# Substitutions in a nanobody designed against a bacterial MIP18 family-like domain

Target sequence: MDLKDKVIERLKTVIDAETGMDVISMRLIKDLMITNESKVSFKFRPSSSVCPLVFPLAFKIQKAVKEIEEVKELKMVVTDHQMSEELNNLLRAD

Starting nanobody sequence: QVQLVESGGGLVQAGGSLRLSCAASGFTFKYRIVYWYRQAPGKEREWVAAILISTGSTRYADSVKGRFTISRDNAKNTVYLQMNSLKPEDTAVYYCNVLAFDRDGPPAYYWGQGTQVTVSA

Predicted structure:
Amino acid sequence: MDLKDKVIERLKTVIDAETGMDVISMRLIKDLMITNESKVSFKFRPSSSVCPLVFPLAFKIQKAVKEIEEVKELKMVVTDHQMSEELNNLLRAD
Amino acid sequence: QVQLVESGGGLVQAGGSLRLSCAASGFTFKYRIVYWYRQAPGKEREWVAAILISTGSTRYADSVKGRFTISRDNAKNTVYLQMNSLKPEDTAVYYCNVLAFDRDGPPAYYWGQGTQVTVSA
């Protein structure tokens, strides 16, 4: 299983609390790319532009991908949310 | 247990001011975000303002920028919404919403009961 498949399978375990559906099935993960067999990048576009539950969900997504051993670097960008700038700053600080 | 106490609503003439308070205590989480929402009769609930408690960073809906200010008093565990230059279209029930969370584990999510703001022409 290549790294892209591992990332997708891991993200299927991350559930949006509002819908009870995983973030892949909800199409919240955009532009997933793998470089150098170890560098993962994607956009996270929340289903709501205002709901604050995007914050814990974004942390769950980040943690799930970072737990994959082959992942050496993760670039995750939250888009289309009123607080996306603040959330992106929190995600980068980790 | 978390306690959330909302206050400050009332009747005011256009051009007047009100300050709403949201006292929220009992949290042990690293991060807290306080949102204000409002809902006028027959309309959908509208986001008004937000503050990320850890940094003090604030955001406002376009309809209230320059008139409303969200602020915090960490010693009192209280967030304020200062509403100036009030207009009749600001008439609504205002709700405080608190999300508390860490990087791990389940978040805690609370709504206030709402406080009525009425702005007369």

The target was a bacterial MIP18 family-like domain-containing protein, and the binder a 121-residue nanobody, numbered sequentially rather than by an antibody scheme. All structures and effects here were computed, not measured, with each effect drawn from comparing predicted interfaces.

The site on the target had a hydrophobic face, formed by loop residues V50 and M83 and helical residues P52, L53, F55, P56, F59 and L90. Polar target residues bordered it, including Q62, K63, Q82 and the acidic E85, E86 and D94. The nanobody met it with all three CDRs and framework residue W47.

Each variant was built on the best design so far, called the reference, and compared with it. All substitutions were in the binder.

## R103H

R103, in CDR3, lay against the target's F59 and D94, forming a salt bridge with D94 and a hydrogen bond to the L90 backbone. Histidine in its place sharply reduced predicted binding.

H103 still touched both residues and hydrogen-bonded to D94, but the salt bridge and backbone bond were gone. The binder's Y35 also lost contact with the target's V50 and M83. Shorter and mostly neutral, histidine probably could not match arginine's reach and charge.

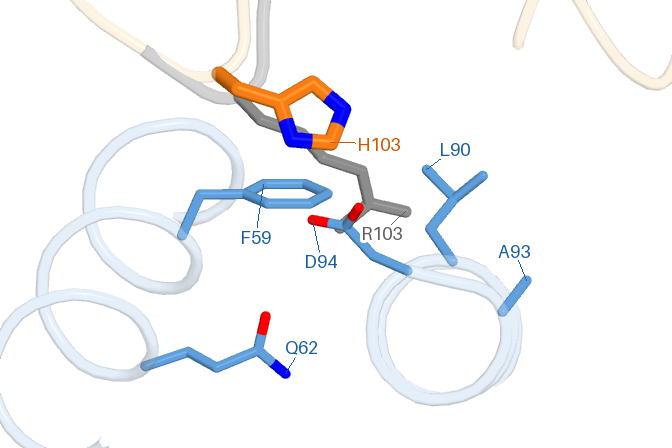
R103H, with the old side chain in gray, the new one in orange, and target residues F59, Q62, L90, A93 and D94 in blue. Here and below, any dashes link polar atoms that lie close in one sampled model; the description keeps to bonds found in a majority of the models.

## S57A

S57, in CDR2, touched the target's E86 and hydrogen-bonded to it. With alanine, predicted binding was essentially unchanged, and the starting design remained the reference.

A57 kept the contact without the hydrogen bond. That bond apparently contributed little, perhaps because the binder's R59 already paired with E86.

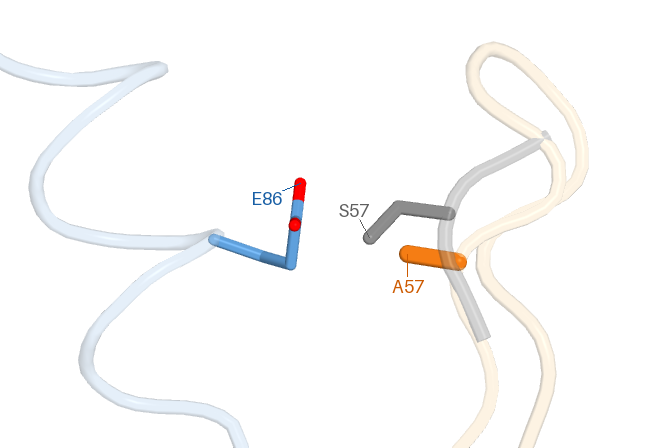
S57A beside the target's E86.

## R59D

The binder's R59, in CDR2, formed salt bridges with the target's E85 and E86 and rested against M83. The aspartate variant was a far poorer predicted binder.

It could not be placed reliably on the target. The substitution removed both salt bridges and would have set a negative charge near two glutamates, which probably repelled it.

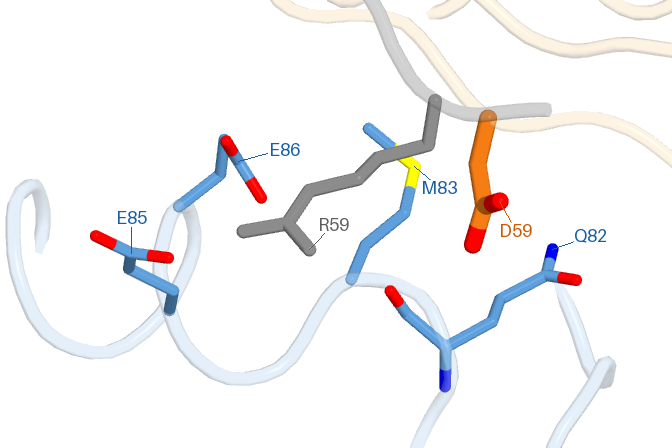
R59D with target residues Q82, M83, E85 and E86.

## A108L

A108, in CDR3, made no consistent contact with the target. Leucine improved predicted binding, and this variant became the reference.

L108 made no consistent contact either, so the contacts did not explain the gain. The larger side chain may have helped support the CDR3 loop.

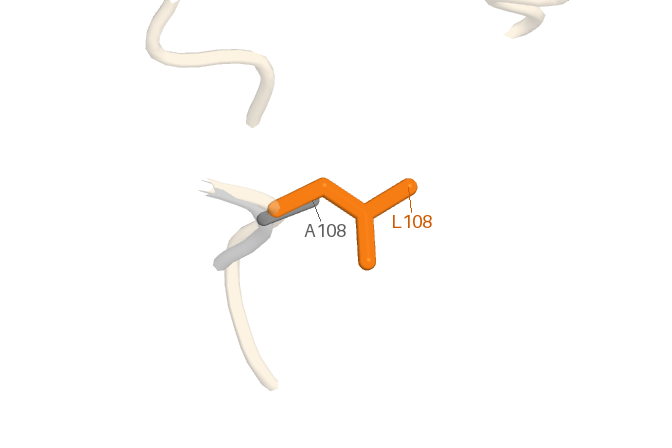
A108L, with no target residue near enough to be drawn.

## I33Y, Y35S and F101Y

In CDR1, I33 touched the target's F55, while Y35 contacted V50, P52 and M83 and hydrogen-bonded to the V50 backbone. F101, in CDR3, lay across the target's F55, P56 and F59. Together the three substitutions left predicted binding about level, and none was kept.

S35 fell away from the target, but Y33 spread over its P52, F55, H81 and M83. Y101 retained the target's F55 and F59. The new ring at position 33 may have compensated for the one removed at 35, although the effects could not be separated.

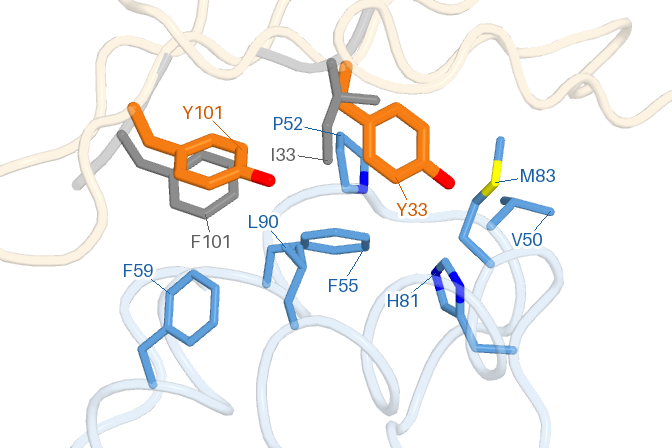
I33Y and F101Y with target residues V50, P52, F55, F59, H81, M83 and L90.

## L99F

L99, in CDR3, sat against the target's P52, L53 and P56. Phenylalanine was predicted to diminish binding greatly.

F99 touched the same three residues, but the binder's Y35 lost its contacts with the target's V50 and M83, including the backbone hydrogen bond. The bulkier ring probably shifted the neighboring interface, suggesting that shape mattered here as well as hydrophobicity.

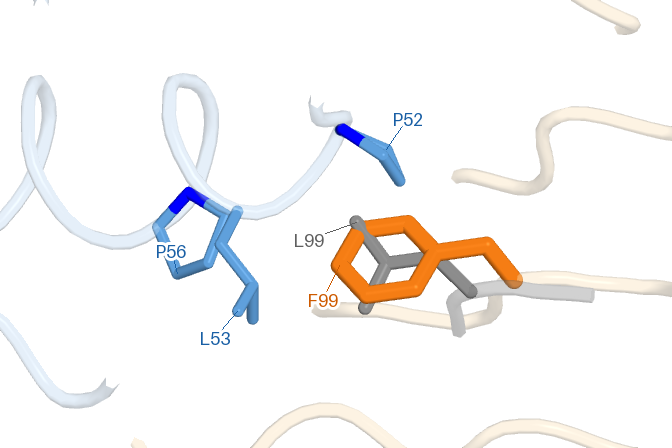
L99F with target residues P52, L53 and P56.

## R59P

Proline replaced the CDR2 arginine that bridged the target's E85 and E86. The variant was far inferior by the score.

P59 touched the target's M83 and E86 but could form no salt bridge, and the binder's Y35 lost its hold on the target's V50. Since proline is uncharged, repulsion was evidently not needed for a large loss, though it may also have strained the backbone.

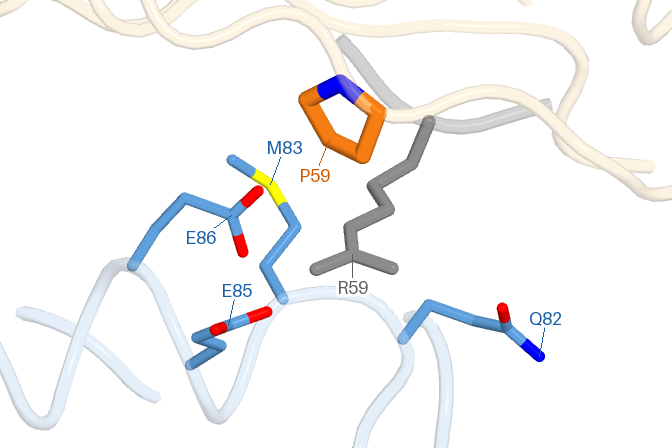
R59P with target residues Q82, M83, E85 and E86.

## F29Y

F29, in CDR1, had no regular contact with the target. Tyrosine made no appreciable difference to predicted binding and was not adopted.

Y29 also stayed off the interface, so its added hydroxyl presumably had little to gain or disturb.

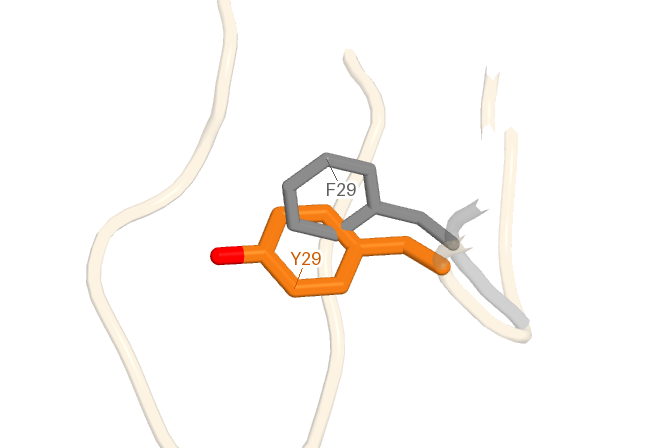
F29Y, with no target residue within drawing range.

## Y35F, S57K and D104E

Y35 hydrogen-bonded to the target's V50 backbone, S57 to its E86, and D104 in CDR3 formed a salt bridge with its K63. Changing all three was expected to hurt binding.

F35 kept the contacts with the target's V50, P52 and M83, while the binder's Y37 took up a hydrogen bond to the V50 backbone. K57 and E104 touched the target's E86 and K63, respectively, without forming salt bridges. Three original polar interactions were lost, and no single substitution could be blamed.

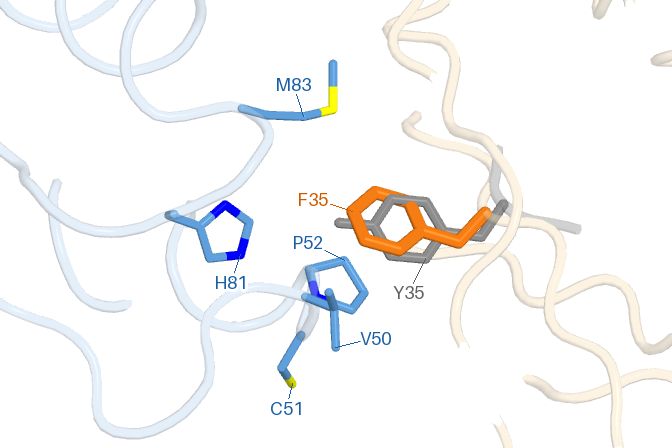
Y35F with target residues V50, C51, P52, H81 and M83.

## S57R

Arginine alone replaced the CDR2 serine that hydrogen-bonded to the target's E86. Predicted binding was reduced.

This happened even though R57 formed salt bridges with both E85 and E86. Elsewhere, the binder's Y35 lost the target's M83, and its Y109 lost P52. A second long cation may have crowded the glutamates already engaged by the binder's R59, a reading also compatible with the variant containing S57K.

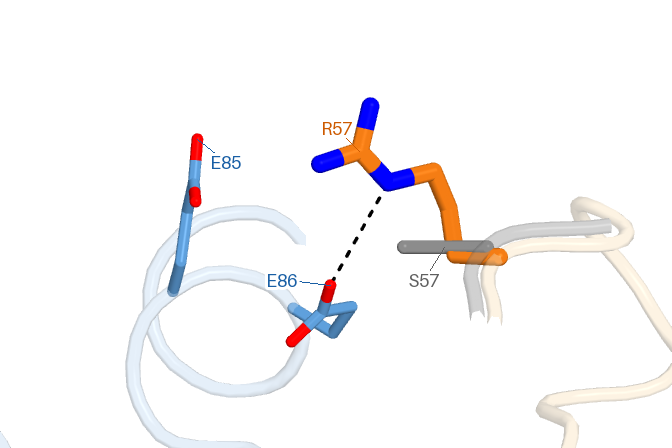
S57R beside the target's E85 and E86.

## I33E, F101I and R103L

I33 touched the target's F55, and F101 covered its F55, P56 and F59. In the current reference, R103 contacted the target's F59 and D94 and hydrogen-bonded to Q62 and the L90 backbone. Replacing all three gave a much poorer predicted binder.

No dependable binding geometry emerged. A charge beside the hydrophobic face, a missing aromatic ring and the loss of arginine's hydrogen bonds could each have contributed.

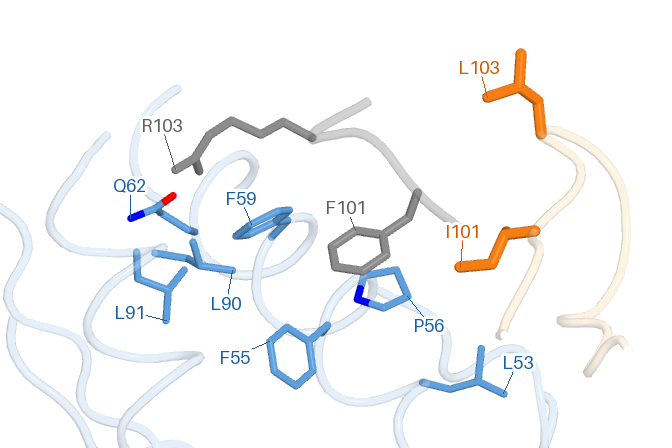
R103L and F101I, laid onto the reference pose, with target residues L53, F55, P56, F59, Q62, L90 and L91.

## L99K

Lysine replaced the CDR3 leucine that rested on the target's P52, L53 and P56. Predicted binding fell steeply.

The variant's position on the target became uncertain. This nonpolar patch offered no acidic partner, so burying a charged amine there was probably costly.

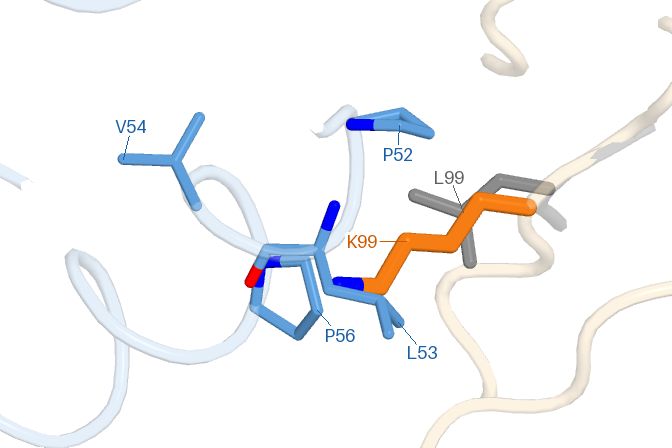
L99K, laid onto the reference pose, with target residues P52, L53, V54 and P56.

## R59G

Glycine removed the side chain that paired with the target's E85 and E86. This was expected to hurt binding severely.

The complex could not be modelled with confidence. Aspartate, proline and glycine differ widely yet all gave large losses, pointing to the missing arginine as the common cause.

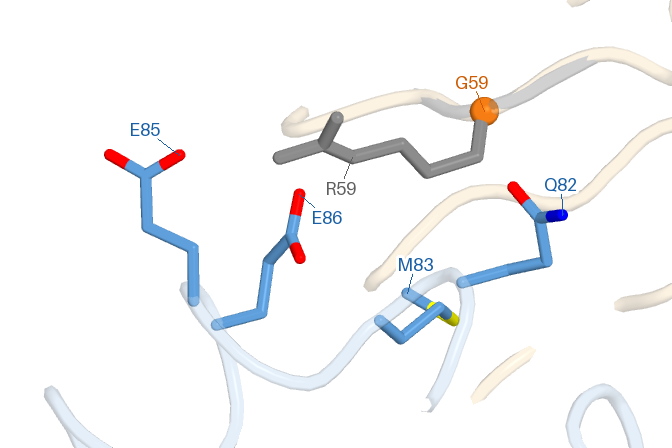
R59G, laid onto the reference pose, with target residues Q82, M83, E85 and E86.

## I33L

The only target residue that I33 touched was F55. Its isomer leucine was predicted to boost binding and joined A108L in the new reference.

L33 reached the target's P52 as well as F55. The binder's R59 gained contact with the target's M83, while its Y35 lost M83 and its F101 lost P56. Leucine branches farther from the backbone than isoleucine, which probably gave a better fit between the two target rings.

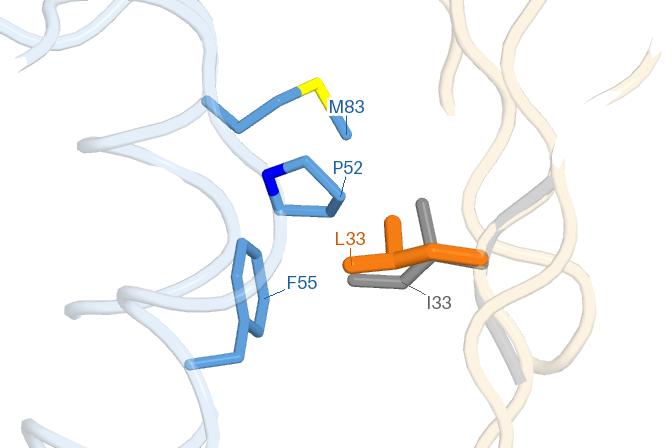
I33L with target residues P52, F55 and M83.

## A50V, R59I and L99T

The binder's A50, in CDR2, touched the target's M83. Its R59 bridged E85 and E86, and its L99 covered P52, L53 and P56. The triple variant ranked far below the reference by the score.

The new valine only grazed the target's P52, and T99 only grazed L53. I59 contacted the target's V50, Q82 and M83 without salt bridges, while the binder's Y35 lost the target's V50. The result fitted the earlier losses at binder positions 59 and 99 and left the effect of A50V unresolved.

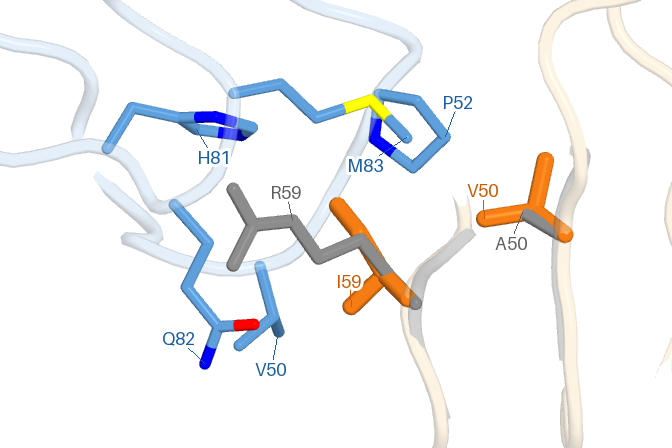
R59I and A50V, with the old binder laid onto the new pose, near target residues V50, P52, H81, Q82 and M83.

## F29Y, L33I and V34I

Of these three CDR1 residues, only L33 consistently touched the target, at P52 and F55. The combination reduced predicted binding.

I33 kept the target's F55 but lost P52, while Y29 and I34 stayed off the interface. Undoing I33L was a likely cause, since F29Y alone had been neutral, but V34I was never tested separately.

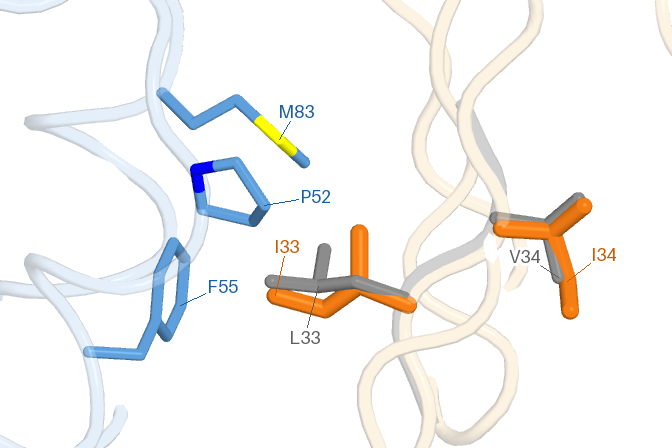
L33I and V34I with target residues P52, F55 and M83.

## T55S, G105V and Y109D

The binder's T55 in CDR2 and G105 in CDR3 had no lasting target contacts, whereas Y109 in CDR3 touched the target's P52 and L53. The variant was a better predicted binder, and all three substitutions entered the reference.

None of the new residues contacted the target consistently. However, the binder's L52 and F101 both gained contact with the target's L90. The loops may have settled differently, but no individual substitution could be credited.

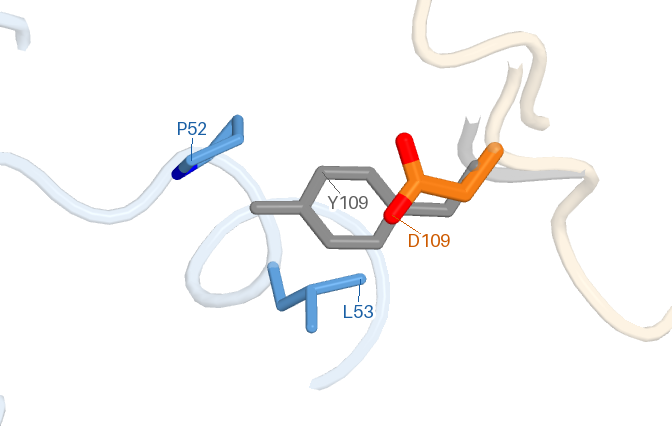
Y109D with the target's P52 and L53.

## L33V

L33 lay against the target's P52 and F55. Shortening it to valine was predicted to diminish binding drastically.

No reliable placement on the target was found. Valine was probably too short to fill this space, although one missing carbon did not readily explain so large a loss.

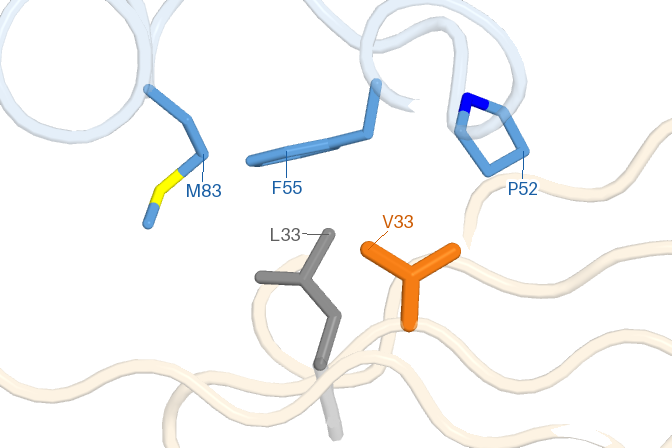
L33V with target residues P52, F55 and M83.

## The resulting design

The best design carried I33L, T55S, G105V, A108L and Y109D. It was a far better predicted binder than the starting nanobody, and its interface was modelled with confidence.

Its sequence: QVQLVESGGGLVQAGGSLRLSCAASGFTFKYRLVYWYRQAPGKEREWVAAILISSGSTRYADSVKGRFTISRDNAKNTVYLQMNSLKPEDTAVYYCNVLAFDRDVPPLDYWGQGTQVTVSA

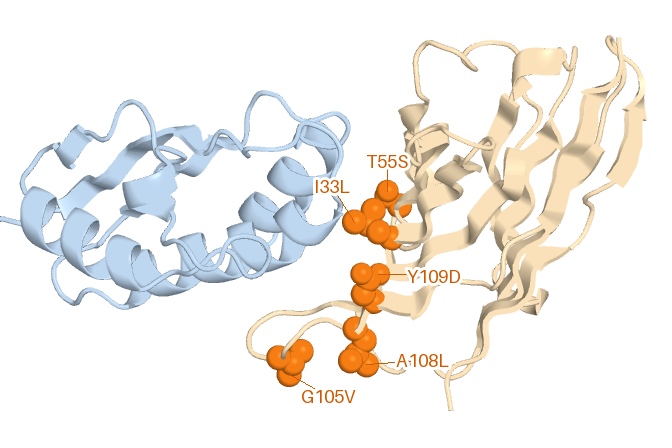
The whole final complex, with the target in pale blue, the binder in pale orange and the side chains that differ from the start as orange spheres.

## What the predictions favored at this site

The predictions favored closely fitted nonpolar side chains on the target's hydrophobic face. Leucine suited binder position 33, against the target's P52 and F55, and position 99, against P52, L53 and P56. The binder's F101 and Y31 supplied aromatic contacts around the target's F59 and L90. Its Y35 bonded to the target's V50 backbone, though that bond was dispensable in a variant with tyrosine at 33.

At the acidic border, the predictions favored arginine at binder position 59, for the target's E85 and E86, and at 103, for D94 and the L90 backbone. The binder's D104 paired with the target's K63 but was never changed alone. A small serine or alanine sufficed at binder position 57.

The predictions argued against replacing either arginine, adding another at 57, putting a ring or charge at 99, or shortening 33 to valine. Binder positions without direct contacts still mattered, with leucine favored at 108, while S55, V105 and D109 were supported only as a set.